# Editing a minibinder against a Roseobacter MarR regulator

The starting design was a 65-residue minibinder that laid two helices against a MarR family winged helix-turn-helix transcriptional regulator from Roseobacter. All structures and outcomes here are computed predictions, untested by experiment.

Target sequence: MKPTTTDKDGHLRLQDQVCFSLYSASRMVTKAHGLLLKELGVTYPQYLALLMLWEQDGILVSEIAAALEIDAGTATPLMQRLEKLGLVERVRCDQDERRVRVYLTALGKASYDKALSVPDGLGEAMGLDPENARRLVAEMQMIKAQITKWLDPEQT

Starting binder: EKITLEEAFNVALFILEEYANSADSDDADAAADDMFDDAIEDAEDEEAKEVLKQGKEVFEILRNR

Predicted complex (target, then binder):
């Protein structure tokens, strides 16, 4: 069974590889975000963290790390940088000083308005309308779920 | 809270990749510099600290091109 296509002669070719297509597109999307986020003054991972906070304020740094699929050791400096930019405030929990919650500042809340153009700009850069974008997101989520299941050593 | 040796490698890679993908600006330089300094301060031991310092040296080379 061959989940990727080959050319009409049955030869493996780079342009036919689904995995290389994902790799290549991801790098190009990251470059596009770098340009679109320039006016916001944040990097792509910082922007993703802000997206979470704009949806729900006061979440734990550990929850942000899990959602972004990065190490806790990486999430802490990422949040510290957002704090130095004046966009968030980190607050230690009274009962567990290792638990840190992240809250938007007034500036962080206001920067949402500047971010509203980012999804439209990315859609233009990628040539995706909203319906196709939603379908693509769903397909990527399905691929991740299947690979996660395949990697589980305790599968049936 | 403390950055282990294994995490230090991943942290250094993350900061360098973020820097490489940022728009060329003084803000990007400051972000990488601050993130390395904060990570070095949070290093669990001298080995983790050394990995992070080496990552910062790579960043400094890239910044000064």
């Amino acid at each position: 069974m061959k989940p990727t296509t080959t050319d009409k002669d049955g030869h493996l070719r780079l342009q036919d590889q689904v995995c290389f297509s994902l790799y290549s597109a991801s790098r190009m999307v990251t470059k596009a975000h770098g340009l679109l986020l320039k006016e916001l003054g944040v990097t792509y991972p910082q922007y993703l963290a802000l997206l979470m906070l704009w949806e729900q304020d006061g979440i734990l740094v550990s929850e942000i790390a899990a959602a972004l699929e990065i190490d806790a050791g990486t999430a802490t400096p990422l949040m510290q940088r957002l704090e130095k930019l004046g966009l968030v405030e980190r607050v230690r929990c009274d009962q567990d000083e290792r638990r840190v919650r992240v809250y938007l500042t007034a500036l962080g809340k206001a920067s949402y308005d500047k971010a509203l153009s980012v999804p439209d700009g990315l859609g233009e850069a990628m040539g995706l309308d909203p319906e196709n974008a939603r379908r693509l997101v769903a397909e990527m989520q399905m691929i991740k779920a299947q690979i996660t299941k395949w990697l589980d050593p305790e599968q049936t | 809270e403390k950055i282990t040796l294994e995490e230090a490698f991943n942290v250094a890679l993350f900061i360098l990749e973020e820097y490489a993908n940022s728009a060329d600006s003084d803000d990007a330089d400051a972000a990488a510099d601050d993130m390395f300094d904060d990570a070095i301060e949070d290093a669990e031991d001298e080995e983790a600290k050394e990995v992070l310092k080496q990552g910062k040296e790579v960043f400094e080379i890239l910044r000064n091109r």

On the binder's first helix, V11 and F14 covered target P45, G73, T74 and L78, while N10 and E18 hydrogen-bonded to target D71 and T43, respectively. On its second helix, M35 rested against target P77 and L78, and D34 and D38 formed salt bridges with target R81 and K84.

Each mutant was made from the incumbent, the best design so far. Edits always refer to binder residues.

## I3→L, D34→P and D38→T

The I3→L, D34→P, D38→T mutant was predicted to bind less strongly than the start, and was dropped. It could not be placed reliably on the target. Both salt-bridging aspartates were gone, and proline tends to disrupt helices, but the edits' effects could not be separated.

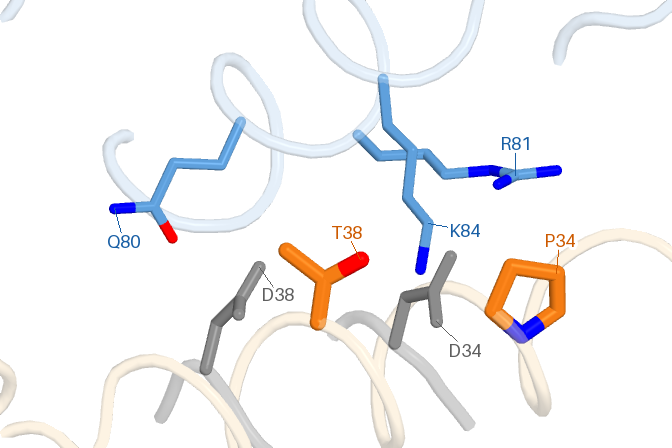
D38→T and D34→P near target Q80, R81 and K84, with old side chains gray, new ones orange and target residues blue. Dashes in these pictures mark polar contacts in a single prediction; the description keeps to bonds found in a majority of the models.

## E18→D and A30→L

With E18→D and A30→L in the binder, predicted affinity roughly held, and the incumbent stayed. One edit shortened the hydrogen-bonding partner of target T43, and the other added bulk beside target R81. The mutant's placement was uncertain, so the tie said little about either contact.

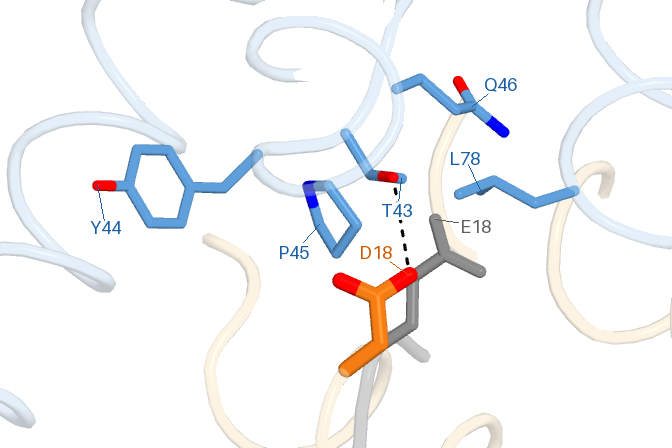
E18→D among target T43, Y44, P45, Q46 and L78.

## D34→W

D34→W gave a looser predicted binder than the incumbent and was discarded. No dependable binding arrangement emerged. Tryptophan cannot replace aspartate's salt bridge to target R81, so lost charge, added bulk or both may have mattered.

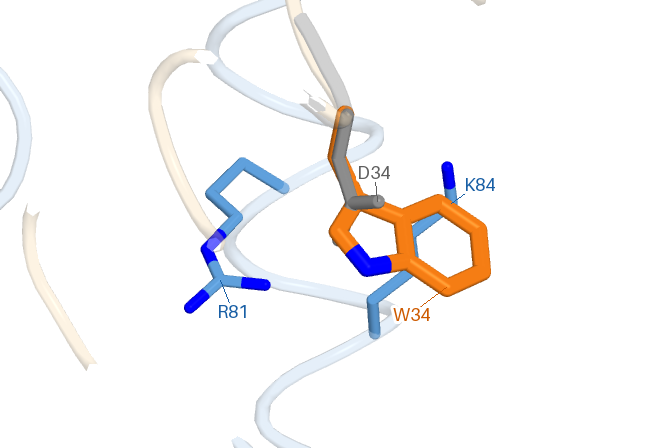
D34→W laid onto the earlier design's pose, beside target R81 and K84.

## D42→L

The D42→L mutant was expected to bind more strongly and became the incumbent. Aspartate had only grazed target T76 and Q80, whereas leucine settled against that threonine. A nonpolar side chain probably suited this helical surface better than a charge that prefers water.

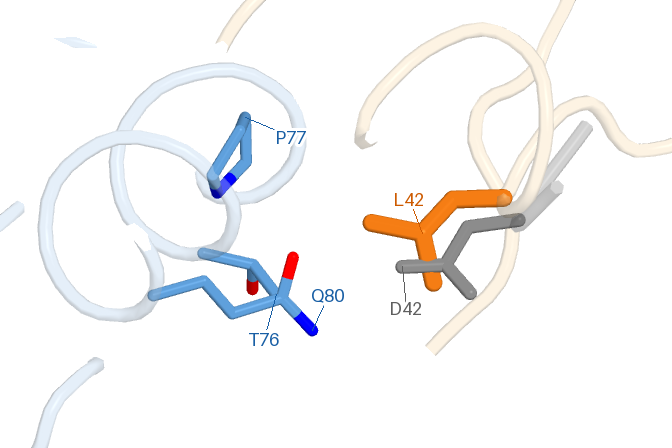
D42→L beside target T76, P77 and Q80.

## A30→L

When A30→L went in alone, computed affinity fell, so alanine stayed. It had lain just within reach of target R81. Leucine may have crowded that arginine, but there was no trustworthy pose to confirm this.

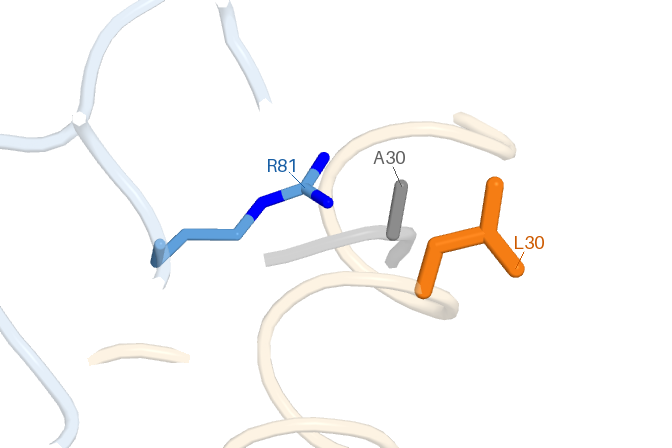
A30→L next to target R81.

## D38→S

D38→S produced a tighter predicted binder than the incumbent and was carried forward. Aspartate had leaned on target Q80; serine hydrogen-bonded to it and packed against target P77, which binder L42 now reached too. The smaller polar side chain may have let the helices fit more closely.

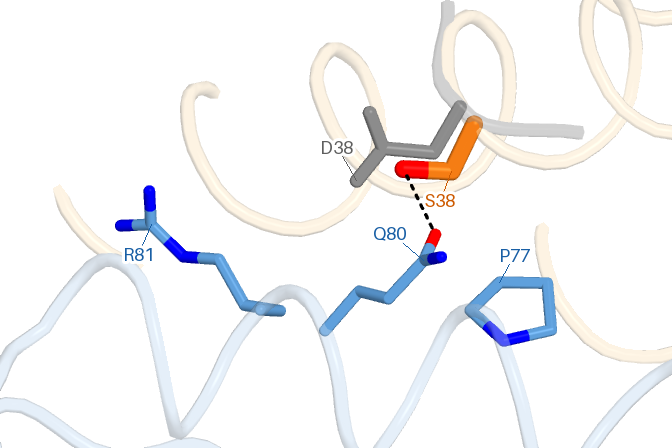
D38→S with target P77, Q80 and R81.

## E7→Q and D27→I

The mutant with E7→Q and D27→I was predicted to bind more strongly, and both edits were kept. Position 7 skimmed target D71, A72 and G73 before and after. Isoleucine retained the contact with target G41 and added target V42. Nonpolar packing on this loop was a plausible explanation, although neither edit was tried alone.

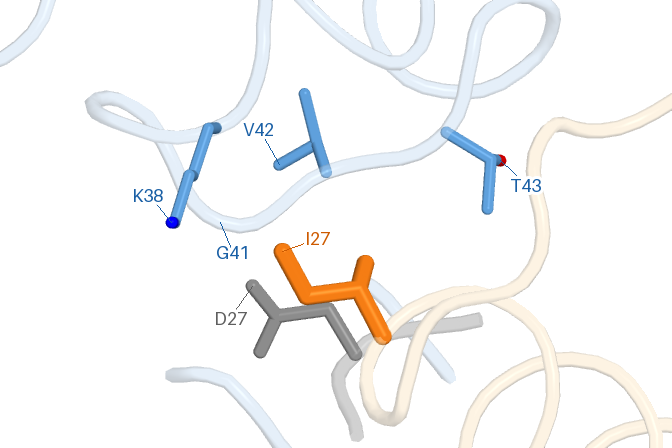
D27→I beside target K38, G41, V42 and T43.

## E1→N and I27→L

Introducing E1→N and I27→L lowered modelled affinity, and neither was retained. Position 1 lost a glancing contact with target R98. Leucine still covered target G41 and V42, and binder A23 gained target L35, so the contacts did not clearly explain the decline.

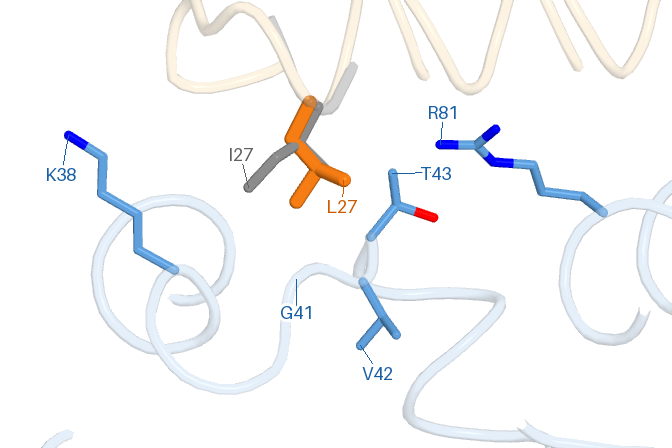
I27→L near target K38, G41, V42, T43 and R81.

## A30→T, A31→N and D34→E

Together, A30→T, A31→N and D34→E made a looser predicted binder, leaving the incumbent in place. Position 30 remained marginal, and the asparagine packed against target T43. Binder D34 had by now paired with both target R81 and K84, but glutamate kept only the salt bridge to the lysine. Binder I27 also lost target V42. These losses may have outweighed gains elsewhere, including a hydrogen bond from binder E18 to target T43.

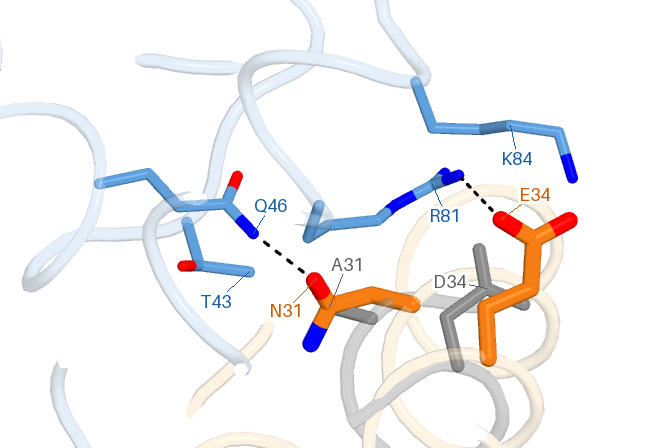
D34→E and A31→N with target T43, Q46, R81 and K84.

## I3→N, N21→T and L42→Y

The I3→N, N21→T, L42→Y mutant was expected to bind far less strongly and was set aside. Position 3 let go of target G73, and position 21 loosened against target T30. Tyrosine met target Q80 instead of target T76 and P77. Packing was thus disturbed at several sites, and no single edit could be blamed.

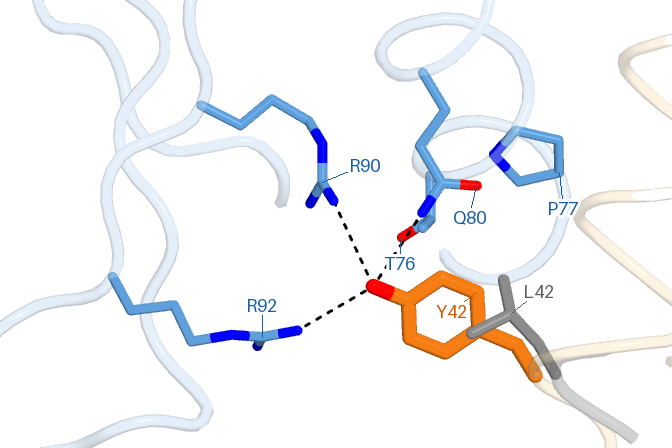
L42→Y among target T76, P77, Q80, R90 and R92.

## V11→N and F14→T

With V11→N and F14→T, predicted affinity fell sharply, and the incumbent stood. Asparagine traded valine's packing on target G73 and T74 for a hydrogen bond to that glycine's backbone. Phenylalanine had spanned target P45, I70 and T74, while threonine scarcely reached the last of these. The new bond apparently could not repay so much lost nonpolar contact.

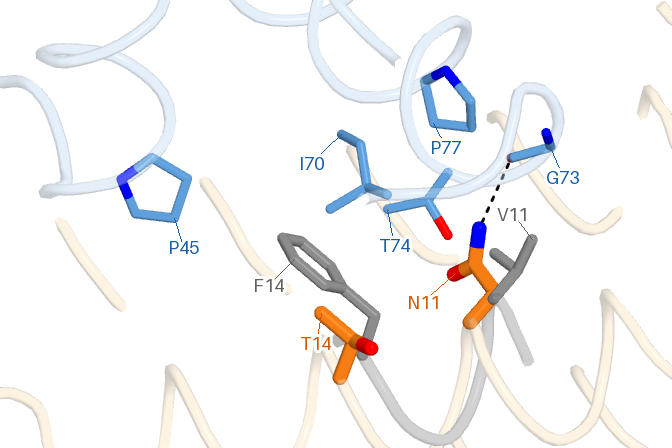
V11→N and F14→T facing target P45, I70, G73, T74 and P77.

## L13→H and A31→S

L13→H with A31→S yielded a tighter predicted binder, which became the incumbent. Position 13 had no lasting target contact in either form. Alanine 31 had brushed target T43, Q46 and R81, and serine's hydroxyl now hydrogen-bonded to the glutamine. Gaining a bond with little added bulk may have helped, though an indirect contribution from histidine remained possible.

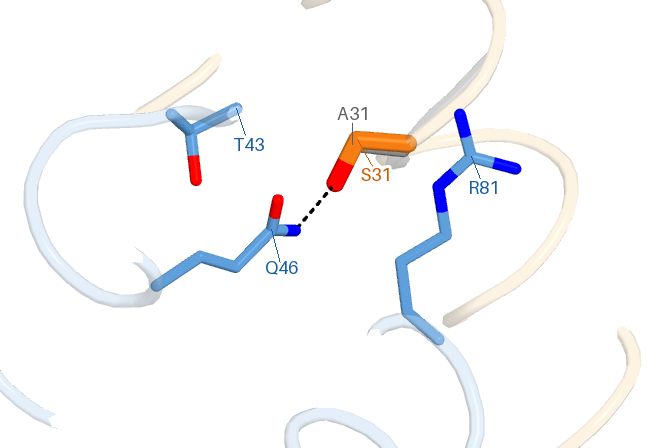
A31→S near target T43, Q46 and R81.

## E41→A

The E41→A mutant was predicted to bind about as strongly as the incumbent and was not adopted. Neither side chain steadily engaged the target, consistent with a second-helix position outside the interface.

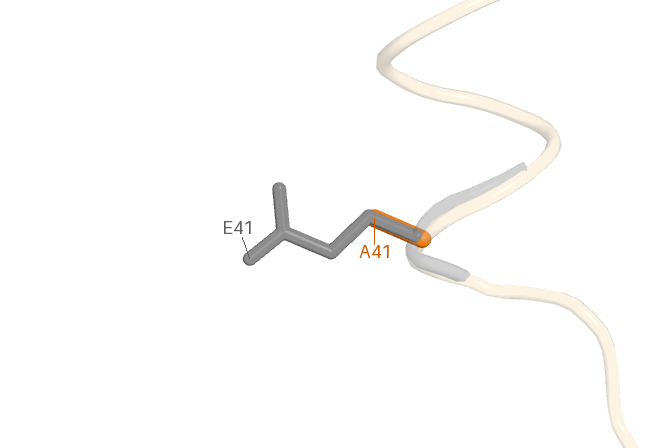
E41→A, with no target residue close enough to draw.

## L42→V

When L42→V was introduced, computed affinity fell, so leucine stayed. Valine lost the packing on target T76 and P77, although binder S38 and A39 gained contacts nearby. Taken with aspartate and tyrosine, this suggested that the site rewarded leucine's reach and shape as well as its nonpolar character.

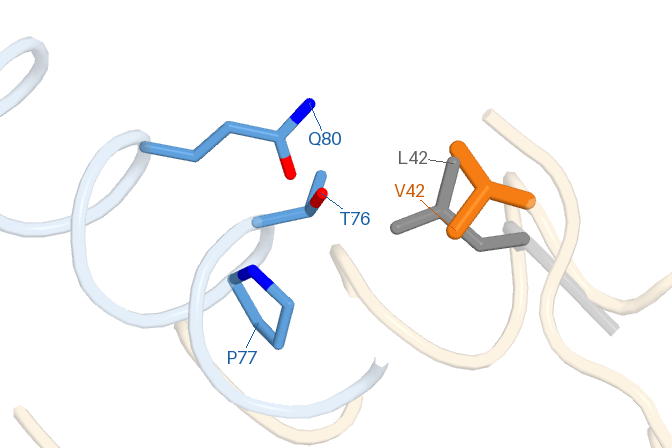
L42→V beside target T76, P77 and Q80.

## A39→L

A39→L gave a far looser predicted binder than the incumbent and was rejected. Leucine pressed on target P77, which alanine had only brushed. However, binder S38 and L42 both lost that proline, L42 also lost target T76, and binder Y19 acquired contacts with target T43 and P45. The extra bulk seemed to shift the interface at its neighbors' expense.

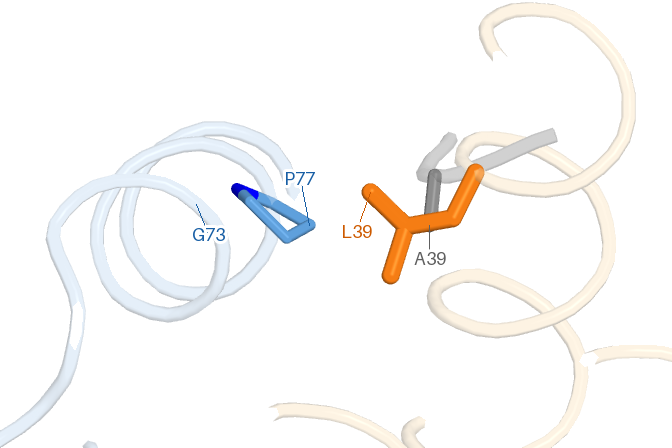
A39→L near target G73 and P77.

## E18→D and A39→S

The E18→D, A39→S mutant was expected to bind about as strongly, and the incumbent remained. Aspartate kept the contact with target P45 and added packing and a hydrogen bond with target T43, without evident net benefit. Serine, like alanine, only grazed target P77, suggesting that a small residue still fitted there.

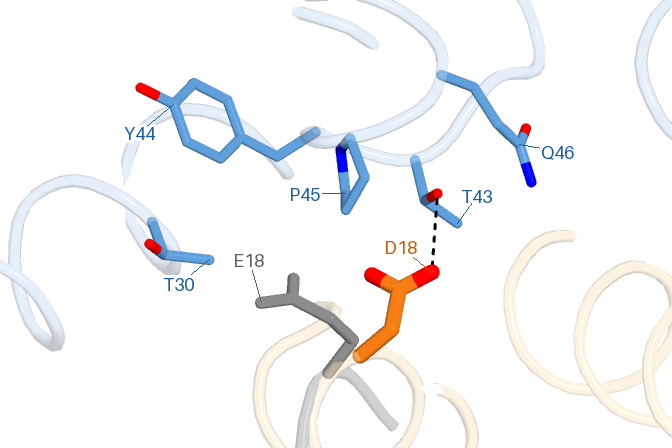
E18→D with target T30, T43, Y44, P45 and Q46.

## E1→D, I15→V and D29→A

With E1→D, I15→V and D29→A, predicted affinity rose, and all were kept. Position 1 added a faint contact with target R92 to its faint one with target R98, while positions 15 and 29 remained without steady target contacts. Binder Q7 now packed against target G73. These modest changes did not establish a cause.

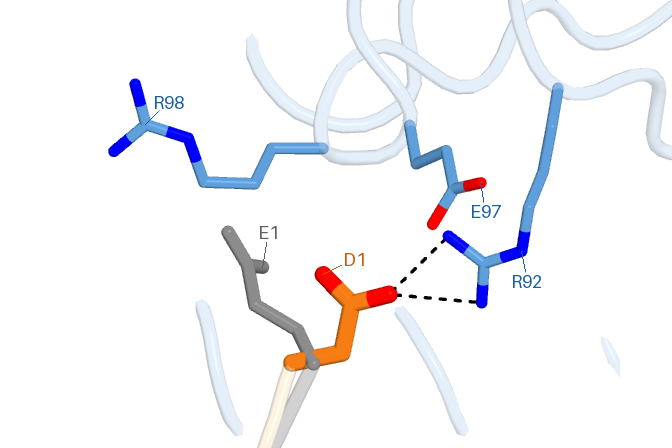
E1→D near target R92, E97 and R98.

## The final design

That last mutant was the best overall, with predicted binding far better than the start's and a confidently modelled interface. It carried E1→D, E7→Q, L13→H, I15→V, D27→I, D29→A, A31→S, D38→S and D42→L.

Final binder: DKITLEQAFNVAHFVLEEYANSADSDIAAASADDMFDSAIELAEDEEAKEVLKQGKEVFEILRNR

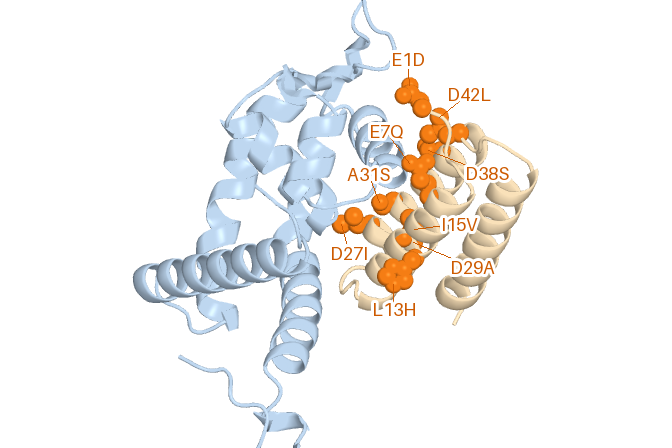
The final complex, with the target pale blue, the binder pale orange and side chains that differ from the start as orange spheres.

## What this target wants

The predictions favored well-fitted nonpolar side chains: binder V11 and F14 over target P45, I70, G73 and T74, binder I27 at the target's G41–V42 loop, and binder L42 on target T76 and P77. Binder I3 and M35 added packing, though I3 was never edited alone and M35 never at all.

Around these, the favored designs placed short polar side chains: binder S31 toward target Q46, binder S38 toward target Q80, and binder D34 between target R81 and K84. Binder N10 and E18 supplied hydrogen bonds to target D71 and T43, with aspartate apparently tolerated at 18.

The predictions argued against bulk at binder positions 30, 34 and 39, a shorter or acidic residue at 42, and making 11 and 14 polar together. Near target P77, they favored keeping binder positions 38 and 39 small, probably leaving room for binder L42 to reach the surface.